Client: The target is pyruvate kinase from Pasteurella multocida.

Target sequence: MKPFDLEKALTGEPILTRDHQKGYVKFTIEENSKIKKLVGIVHNGCLTEVEEWLPSGNVLSDDTAPNDIIGMWEEQQPTVTLTLPAPIKTAHHNQEVFKRGNSTIIRFYFDANRDKHRKMLESGSLFYSEEDAQAWLDAMKNARR

Starting minibinder: GEEELAALEAILEAYRRDPEGTRRMFEEAFGPEMADILFVIGQKNPPSQAARLLRLLLEEAEENPNTKLRYSPRKSSN

Predicted complex (target, then binder):
């Protein structure tokens, strides 16, 4: 959990509330060049609340509240876990190999004397079978959404 | 902008002078829930702060039209 940073919040970075909701500090109310209140919003599902906080991020001076700012919001990037055939690490000259293309599988014979073919091997883009290359193509097509 | 805030301040002043007429106009333009929020904002805040809050709420309504909006002022001083 990233600690509350008012400067970053005022640039538009989201904050995290005690109830684990996302919010934004939009502006401050100042007196004599001192911040007296923070004003912003909290997204509670289908409800958007306008909230006012003390400069500390607390809603109340003497108690806790659901909309207290407890830190900065961190976006969770969704991930998938895939089990895929490993690319080959070696190939001899004239070995039949398969490569994932953009929409098809490309079959060719490995030329150990061509720099392009050695680089494909080194980058992990070659397989001994069409099925193994196809598994990677299918996974890439499904992961693009 | 500053022009938008000045217009919102003028609306809030019109609300003070003619609450029922201004409320009806707001209900027709934005619906009864926003008109209720205008009432609370105008009662609980100085005009310039009320305009900033109203702008914030209108911007949120435009960006998130399917969300319900709420303003519940805390620590009212009387």
């Amino acid at each position: 959990m990233k600690p509350f940073d008012l400067e970053k919040a005022l640039t538009g970075e989201p904050i995290l509330t005690r109830d684990h909701q996302k919010g934004y500090v939009k502006f401050t109310i100042e007196e004599n060049s001192k911040i007296k209140k923070l004003v912003g919003i909290v997204h509670n599902g289908c409800l958007t609340e306008v909230e006012e906080w003390l400069p500390s991020g607390n809603v109340l001076s003497d108690d806790t509240a659901p909309n207290d700012i407890i830190g900065m919001w961190e976006e969770q990037q969704p991930t998938v876990t895939l089990t895929l055939p490993a690319p080959i690490k070696t190939a001899h000259h004239n070995q039949e190999v398969f490569k994932r293309g953009n929409s098809t599988i490309i079959r060719f014979y490995f030329d150990a004397n061509r720099d392009k073919h050695r680089k494909m091997l080194e980058s992990g883009s070659l397989f001994y079978s069409e099925e193994d290359a196809q598994a990677w193509l299918d996974a890439m097509k499904n992961a693009r959404r | 902008g500053e022009e938008e805030l000045a217009a919102l301040e003028a609306i809030l002043e019109a609300y003070r002078r003619d609450p029922e007429g201004t409320r009806r106009m707001f209900e027709e333009a934005f619906g009864p829930e926003m008109a209720d929020i205008l009432f609370v904002i105008g009662q609980k805040n100085p005009p310039s702060q009320a305009a900033r809050l109203l702008r914030l709420l209108l911007e949120e309504a435009e960006e998130n039209p399917n969300t319900k909006l709420r303003y519940s002022p805390r620590k009212s001083s009387n």

Consultant: Every structure and change in binding here is computed rather than measured.

Client: Where does the binder variant p.Ile37Asn/p.Leu53Ile stand against the start in predicted binding?

Consultant: Ahead, so it becomes the reference, the design that further mutations build on. Binder Leu53 rests on target Phe27, whereas Ile53 only grazes Phe27, Val39, Val50 and Glu52. Position 37 makes no lasting contact either way. Binder Ser72 gains a backbone hydrogen bond to target Val50, while binder Thr67 loses its hydrogen bonds. This round cannot separate the two mutations.

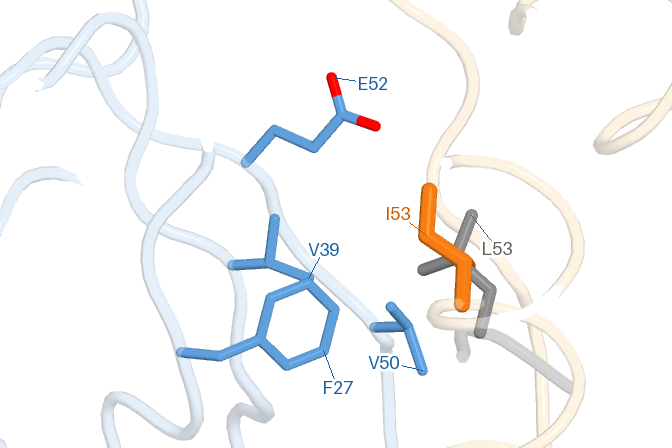
Binder p.Leu53Ile, old side chain gray and new orange, beside target Phe27, Val39, Val50 and Glu52 in blue. In every panel, a dashed line is a polar contact in that particular model; the text counts only contacts that most of the models share.

Client: Does p.Glu60Asp/p.Arg70Trp give better predicted affinity than the reference?

Consultant: No, far poorer, with no reliable bound arrangement. In the reference, binder Glu60 lies against target Ile41, and binder Arg70 pairs its backbone with target Thr48 and Val50. Either shortening the first or enlarging the second could be responsible.

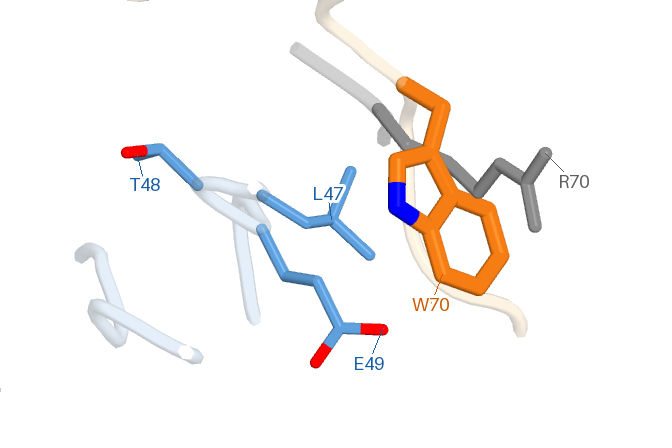
Binder p.Arg70Trp, overlaid on the reference pose, with target Leu47, Thr48 and Glu49.

Client: Tell me what p.Leu56Ala/p.Leu57Phe/p.Glu60Gly/p.Tyr71Phe does to modelled affinity.

Consultant: Lowers it sharply, and the binder cannot be placed with confidence. The original residues cover a largely hydrophobic target patch including Phe27, Ile41 and Val50, and binder Tyr71 hydrogen-bonds to target Glu52. Disturbing that cover probably matters, but no single mutation can be blamed.

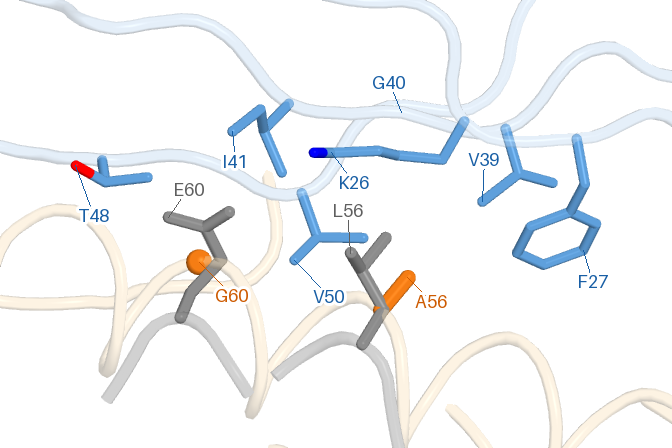
Binder p.Leu56Ala/p.Glu60Gly near target Lys26, Phe27, Ile41 and Val50.

Client: Up, down or flat: how does p.Glu60Leu affect predicted binding?

Consultant: Up, making this the reference. Both side chains reach from the binder's fourth helix to target Ile41, but leucine plausibly suits that nonpolar neighbour better than a carboxylate does. Binder Ile53 also settles against target Val39, and binder Asn45 gains a hydrogen bond to target Lys37.

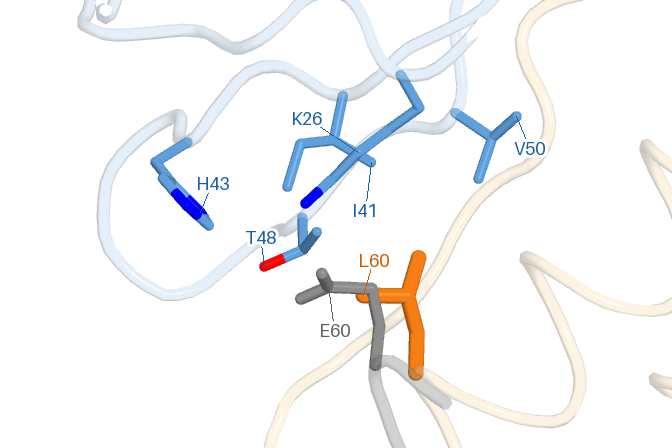
Binder p.Glu60Leu among target Lys26, Ile41, His43, Thr48 and Val50.

Client: What's the expected effect of p.Ser77Leu on binding?

Consultant: Neutral, so serine stays. Ser77, in the binder's tail, hydrogen-bonds to target Ser61, while leucine finds no stable partner. That bond appears to contribute little.

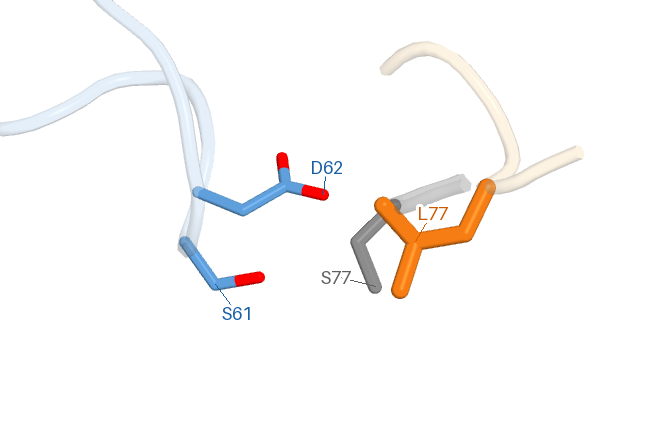
Binder p.Ser77Leu with target Ser61 and Asp62.

Client: Where does p.Thr67Lys stand in predicted binding?

Consultant: Level with the reference, which stays. Binder Thr67, in the loop before the strand, only brushes target Cys46 and Thr48. Lysine leans on Cys46, but binder Leu56 loses contact with target Gly40, so the changes may cancel.

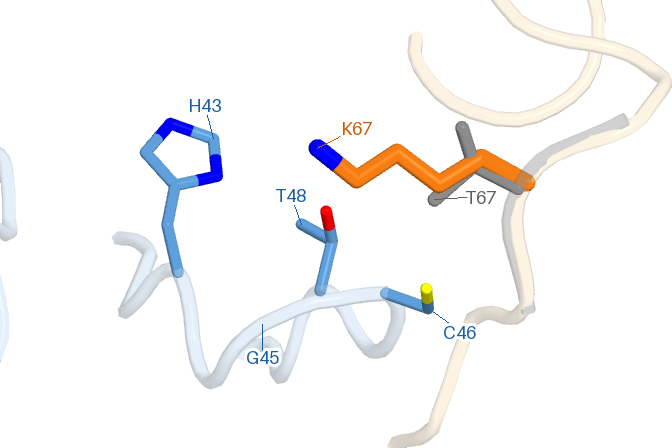
Binder p.Thr67Lys near target His43, Gly45, Cys46 and Thr48.

Client: Does p.Arg52Glu improve computed affinity?

Consultant: No, it is poorer. Both residues sit against target Phe27, but only arginine reaches from the binder's helix to hydrogen-bond with the backbone of target Thr28. Glutamate's side chain cannot donate such a bond, which likely explains the loss.

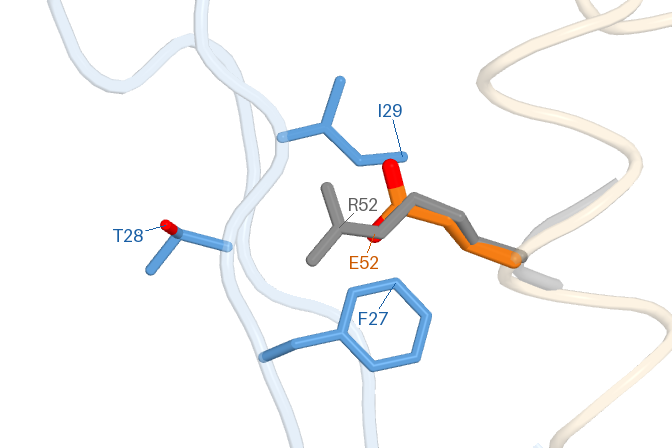
Binder p.Arg52Glu beside target Phe27, Thr28 and Ile29.

Client: Tell me what p.Ile53Val/p.Leu69Arg does to predicted affinity.

Consultant: Lowers it. Binder Val53 keeps the contact with target Val39, but on the binder's strand Arg69 hardly reaches target Thr48, where leucine fits closely. Its neighbours suffer too: Lys68 loses a backbone bond to target Cys46, and Arg70 its salt bridge to target Glu49. That suggests a disturbed strand, though neither mutation is isolated.

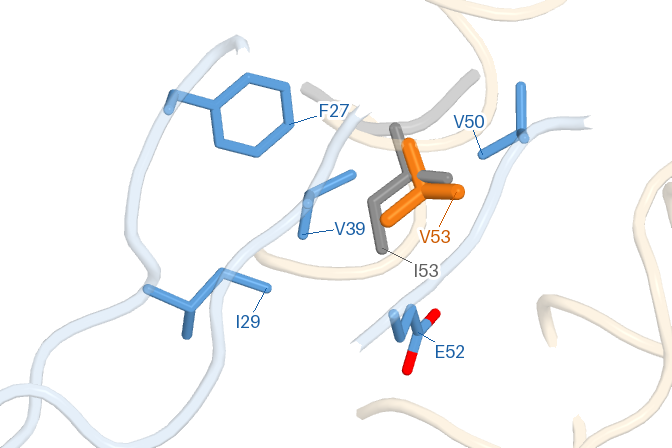
Binder p.Ile53Val among target Phe27, Ile29, Val39 and Val50.

Client: Is modelled binding up, down or flat with p.Arg70Val?

Consultant: Flat, so arginine remains. Valine keeps the backbone bond to target Val50 and contact with Glu49, but gives up the salt bridge, the Thr48 bond and contact with Leu47. Binder Asn45 gains a hydrogen bond to target Glu52. Valine's preference for strands may compensate, and the salt bridge looks dispensable.

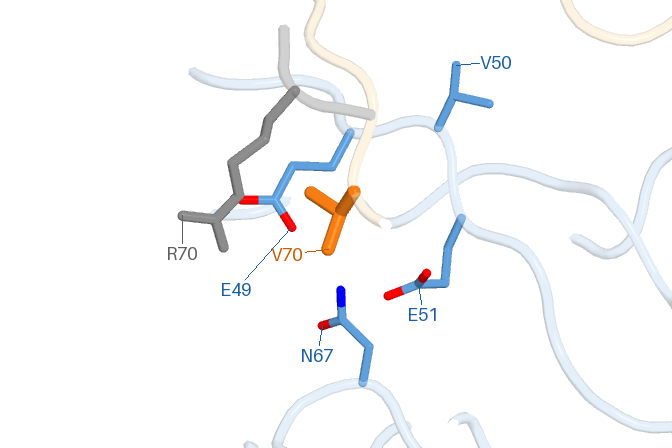
Binder p.Arg70Val, with the old binder overlaid on the new pose, near target Glu49, Val50 and Glu51.

Client: What's the predicted effect of p.Lys68Ser on binding?

Consultant: Negative. Both versions of this strand residue make backbone bonds to target Cys46 and Thr48 and lie against Leu47, so the contacts do not explain the drop.

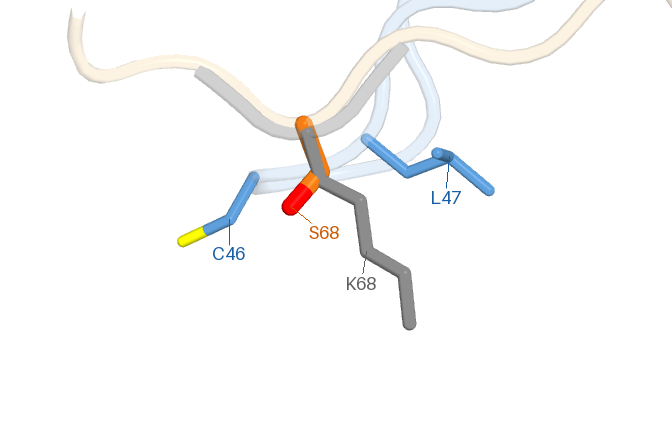
Binder p.Lys68Ser beside target Cys46 and Leu47.

Client: Where does p.Leu56Ile/p.Thr67Arg stand in computed binding?

Consultant: Behind the reference. Binder Ile56 keeps target Lys26 and Phe27 but loses leucine's contacts with Gly40 and Val50, while binder Arg67 settles on target Thr48. The binder's contacts with target Thr28, Lys37 and Val39 also lapse. Branching close to the backbone at position 56 may unseat the helix, though this pair alone cannot show that.

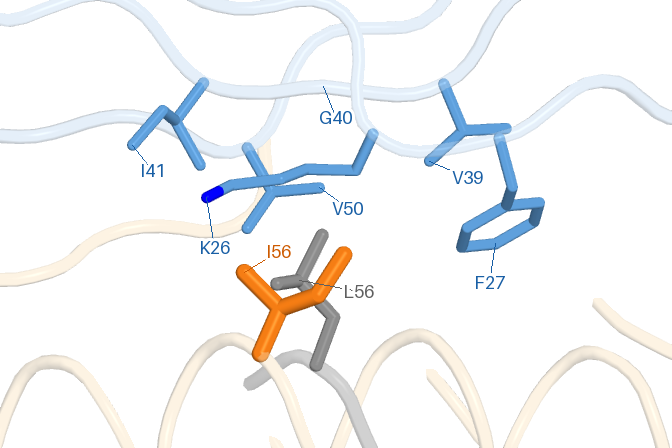
Binder p.Leu56Ile among target Lys26, Phe27, Gly40 and Val50.

Client: Does p.Arg52Ser/p.Asn78Arg give better expected affinity?

Consultant: No, much poorer, and the binder shifts on the target. Binder Ser52 still touches target Phe27 but lacks the bond to Thr28. At the binder's end, Asn78 skims target Asp62, while Arg78 has no regular partner. Losing the Thr28 bond echoes p.Arg52Glu, although the tail mutation may contribute.

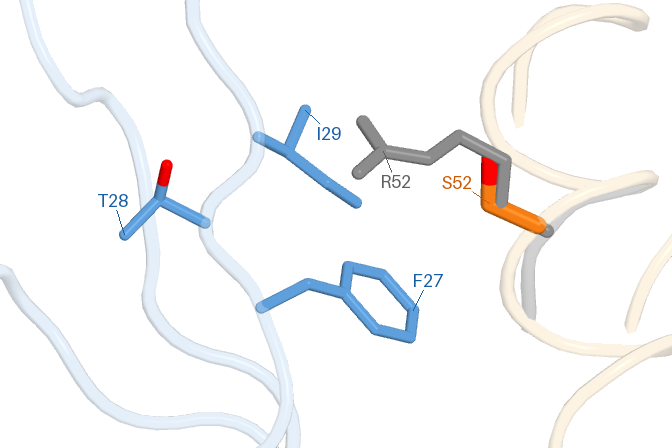
Binder p.Arg52Ser beside target Phe27, Thr28 and Ile29.

Client: Tell me what p.Ile53Leu does to predicted affinity.

Consultant: Lowers it. Restoring leucine trades a firm contact with target Val39 for glancing ones with Phe27, Val39, Val50 and Glu52. Contacts with target Lys37 and Gly40 go too. Isoleucine's shape seems to fit better, which supports a role for it in the first round's gain.

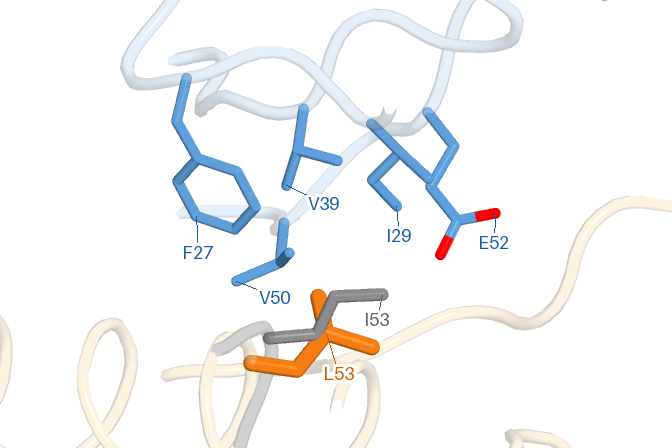
Binder p.Ile53Leu among target Phe27, Val39, Val50 and Glu52.

Client: Up, down or flat for predicted binding with p.Thr67Arg alone?

Consultant: Up, and it becomes the reference. Arginine lies against target Thr48, which threonine only brushes, although binder Lys68 loses its backbone bond to target Cys46. Lysine brings no gain here, so arginine's shape or hydrogen-bonding capacity probably matters more than charge alone. This also points to p.Leu56Ile as the harmful half of the earlier pair.

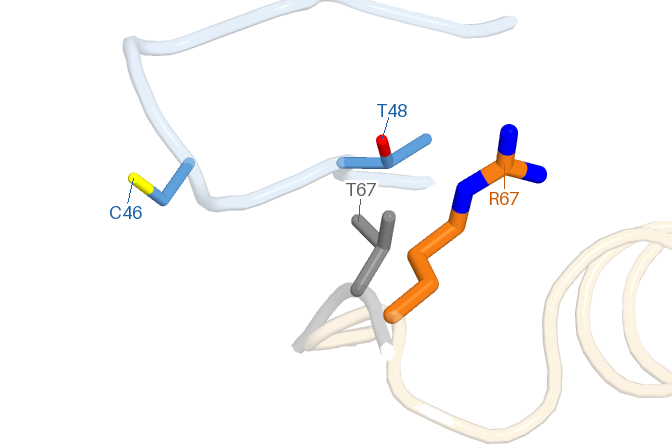
Binder p.Thr67Arg beside target Cys46 and Thr48.

Client: What's the modelled effect of p.Asn45His/p.Gln49Asn/p.Lys68Gln/p.Ser72Arg on binding?

Consultant: Positive, so all four join the reference. Binder Ser72 only grazes target Val50, whereas Arg72 bonds to its backbone and forms salt bridges with target Glu51 and Glu52, despite the like charge of target Lys37 nearby. Binder position 45 switches its hydrogen bond from Lys37 to Glu52. Binder Asn49 keeps the contact with target Ile29, and binder Gln68 regains the Cys46 backbone bond. Arginine beside two acids is an appealing explanation, but the credit belongs to the set.

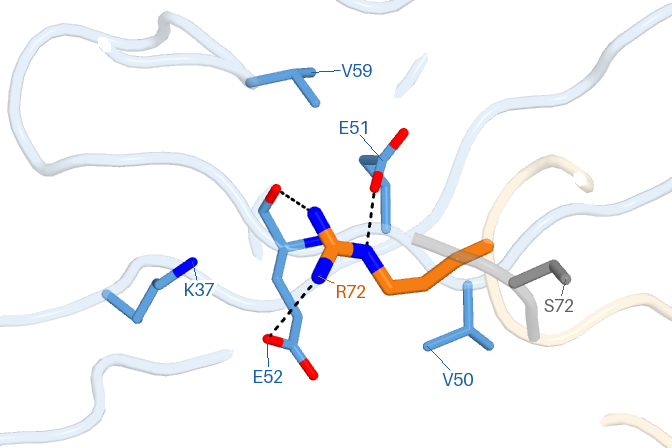
Binder p.Ser72Arg near target Lys37, Val50, Glu51 and Glu52.

Client: Where does p.Arg52Glu stand in predicted binding against this reference?

Consultant: Behind it. Again the contact with target Phe27 survives and the Thr28 bond disappears. Binder Arg72 gains a salt bridge to target Glu49, apparently too little to compensate.

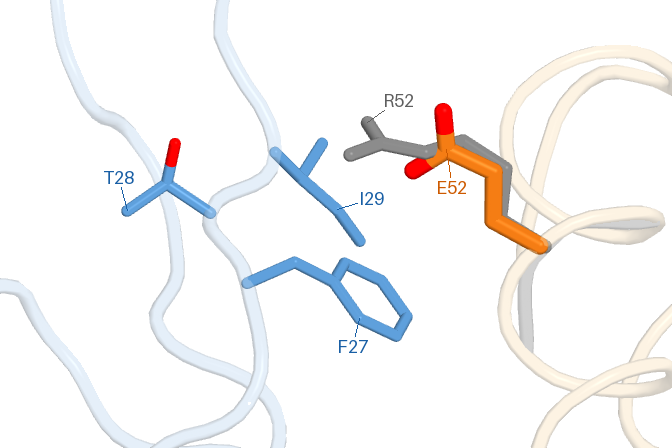
Binder p.Arg52Glu with target Phe27, Thr28 and Ile29.

Client: Does p.Phe26Ile/p.Ser77Leu give better computed affinity?

Consultant: No, poorer. Position 26, in the binder's second helix, has no persistent target contact either way, and position 77 goes from none to skimming target Leu60. Binder Arg72 swaps its salt bridge with target Glu51 for one with Glu49. Since p.Ser77Leu alone is neutral in an earlier reference, p.Phe26Ile may be unsettling the binder's own fold.

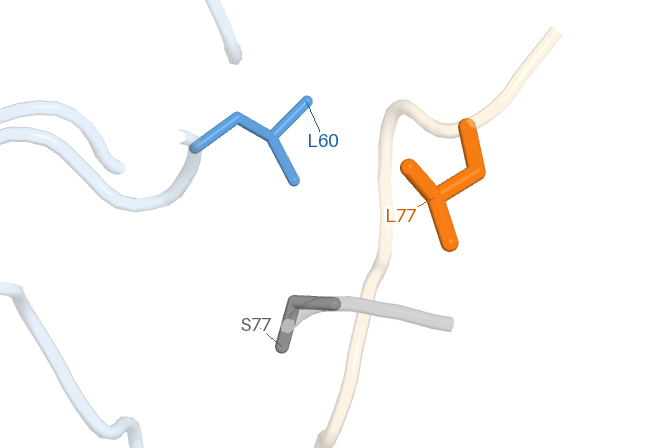
Binder p.Ser77Leu, with the old binder overlaid on the new pose, near target Leu60.

Client: Which design is best overall?

Consultant: The one carrying p.Ile37Asn/p.Asn45His/p.Gln49Asn/p.Leu53Ile/p.Glu60Leu/p.Thr67Arg/p.Lys68Gln/p.Ser72Arg. It is predicted to bind far better than the start, with a confidently modelled interface.

Its sequence: GEEELAALEAILEAYRRDPEGTRRMFEEAFGPEMADNLFVIGQKHPPSNAARILRLLLELAEENPNRQLRYRPRKSSN

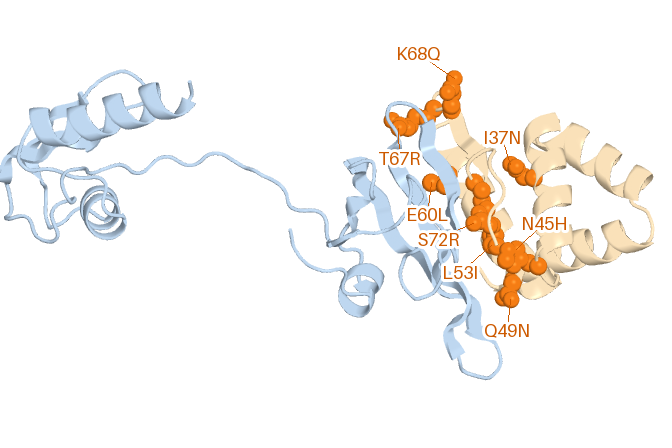
The final complex, target pale blue and binder pale orange, with side chains that differ from the start as orange spheres.

Client: What does this target want from a binder?

Consultant: The predictions favor a helix laying nonpolar side chains over target Phe27, Val39, Ile41 and Val50, using binder Ile53, Leu56, Leu57 and Leu60. Shape counts, with isoleucine preferred at 53 and leucine at 56. Alongside them, binder Arg52 supplies a long hydrogen-bond donor for the backbone of target Thr28.

They also favor backbone pairing of binder residues 68 to 72 with target Cys46, Thr48 and Val50, supported by binder Leu69 and Tyr71. Position 70 accepts arginine or valine. Arginines flank this strand in the best design: binder Arg67 hydrogen-bonds to target Gly45 and Thr48, and binder Arg72 meets target Glu51 and Glu52, though its separate benefit is untested.

The predictions argue against glutamate at binder position 52 and serine at 68. Combinations that strip down positions 56 and 60, put arginine at 69 or put tryptophan at 70 also fare poorly, though the individual blame there is uncertain.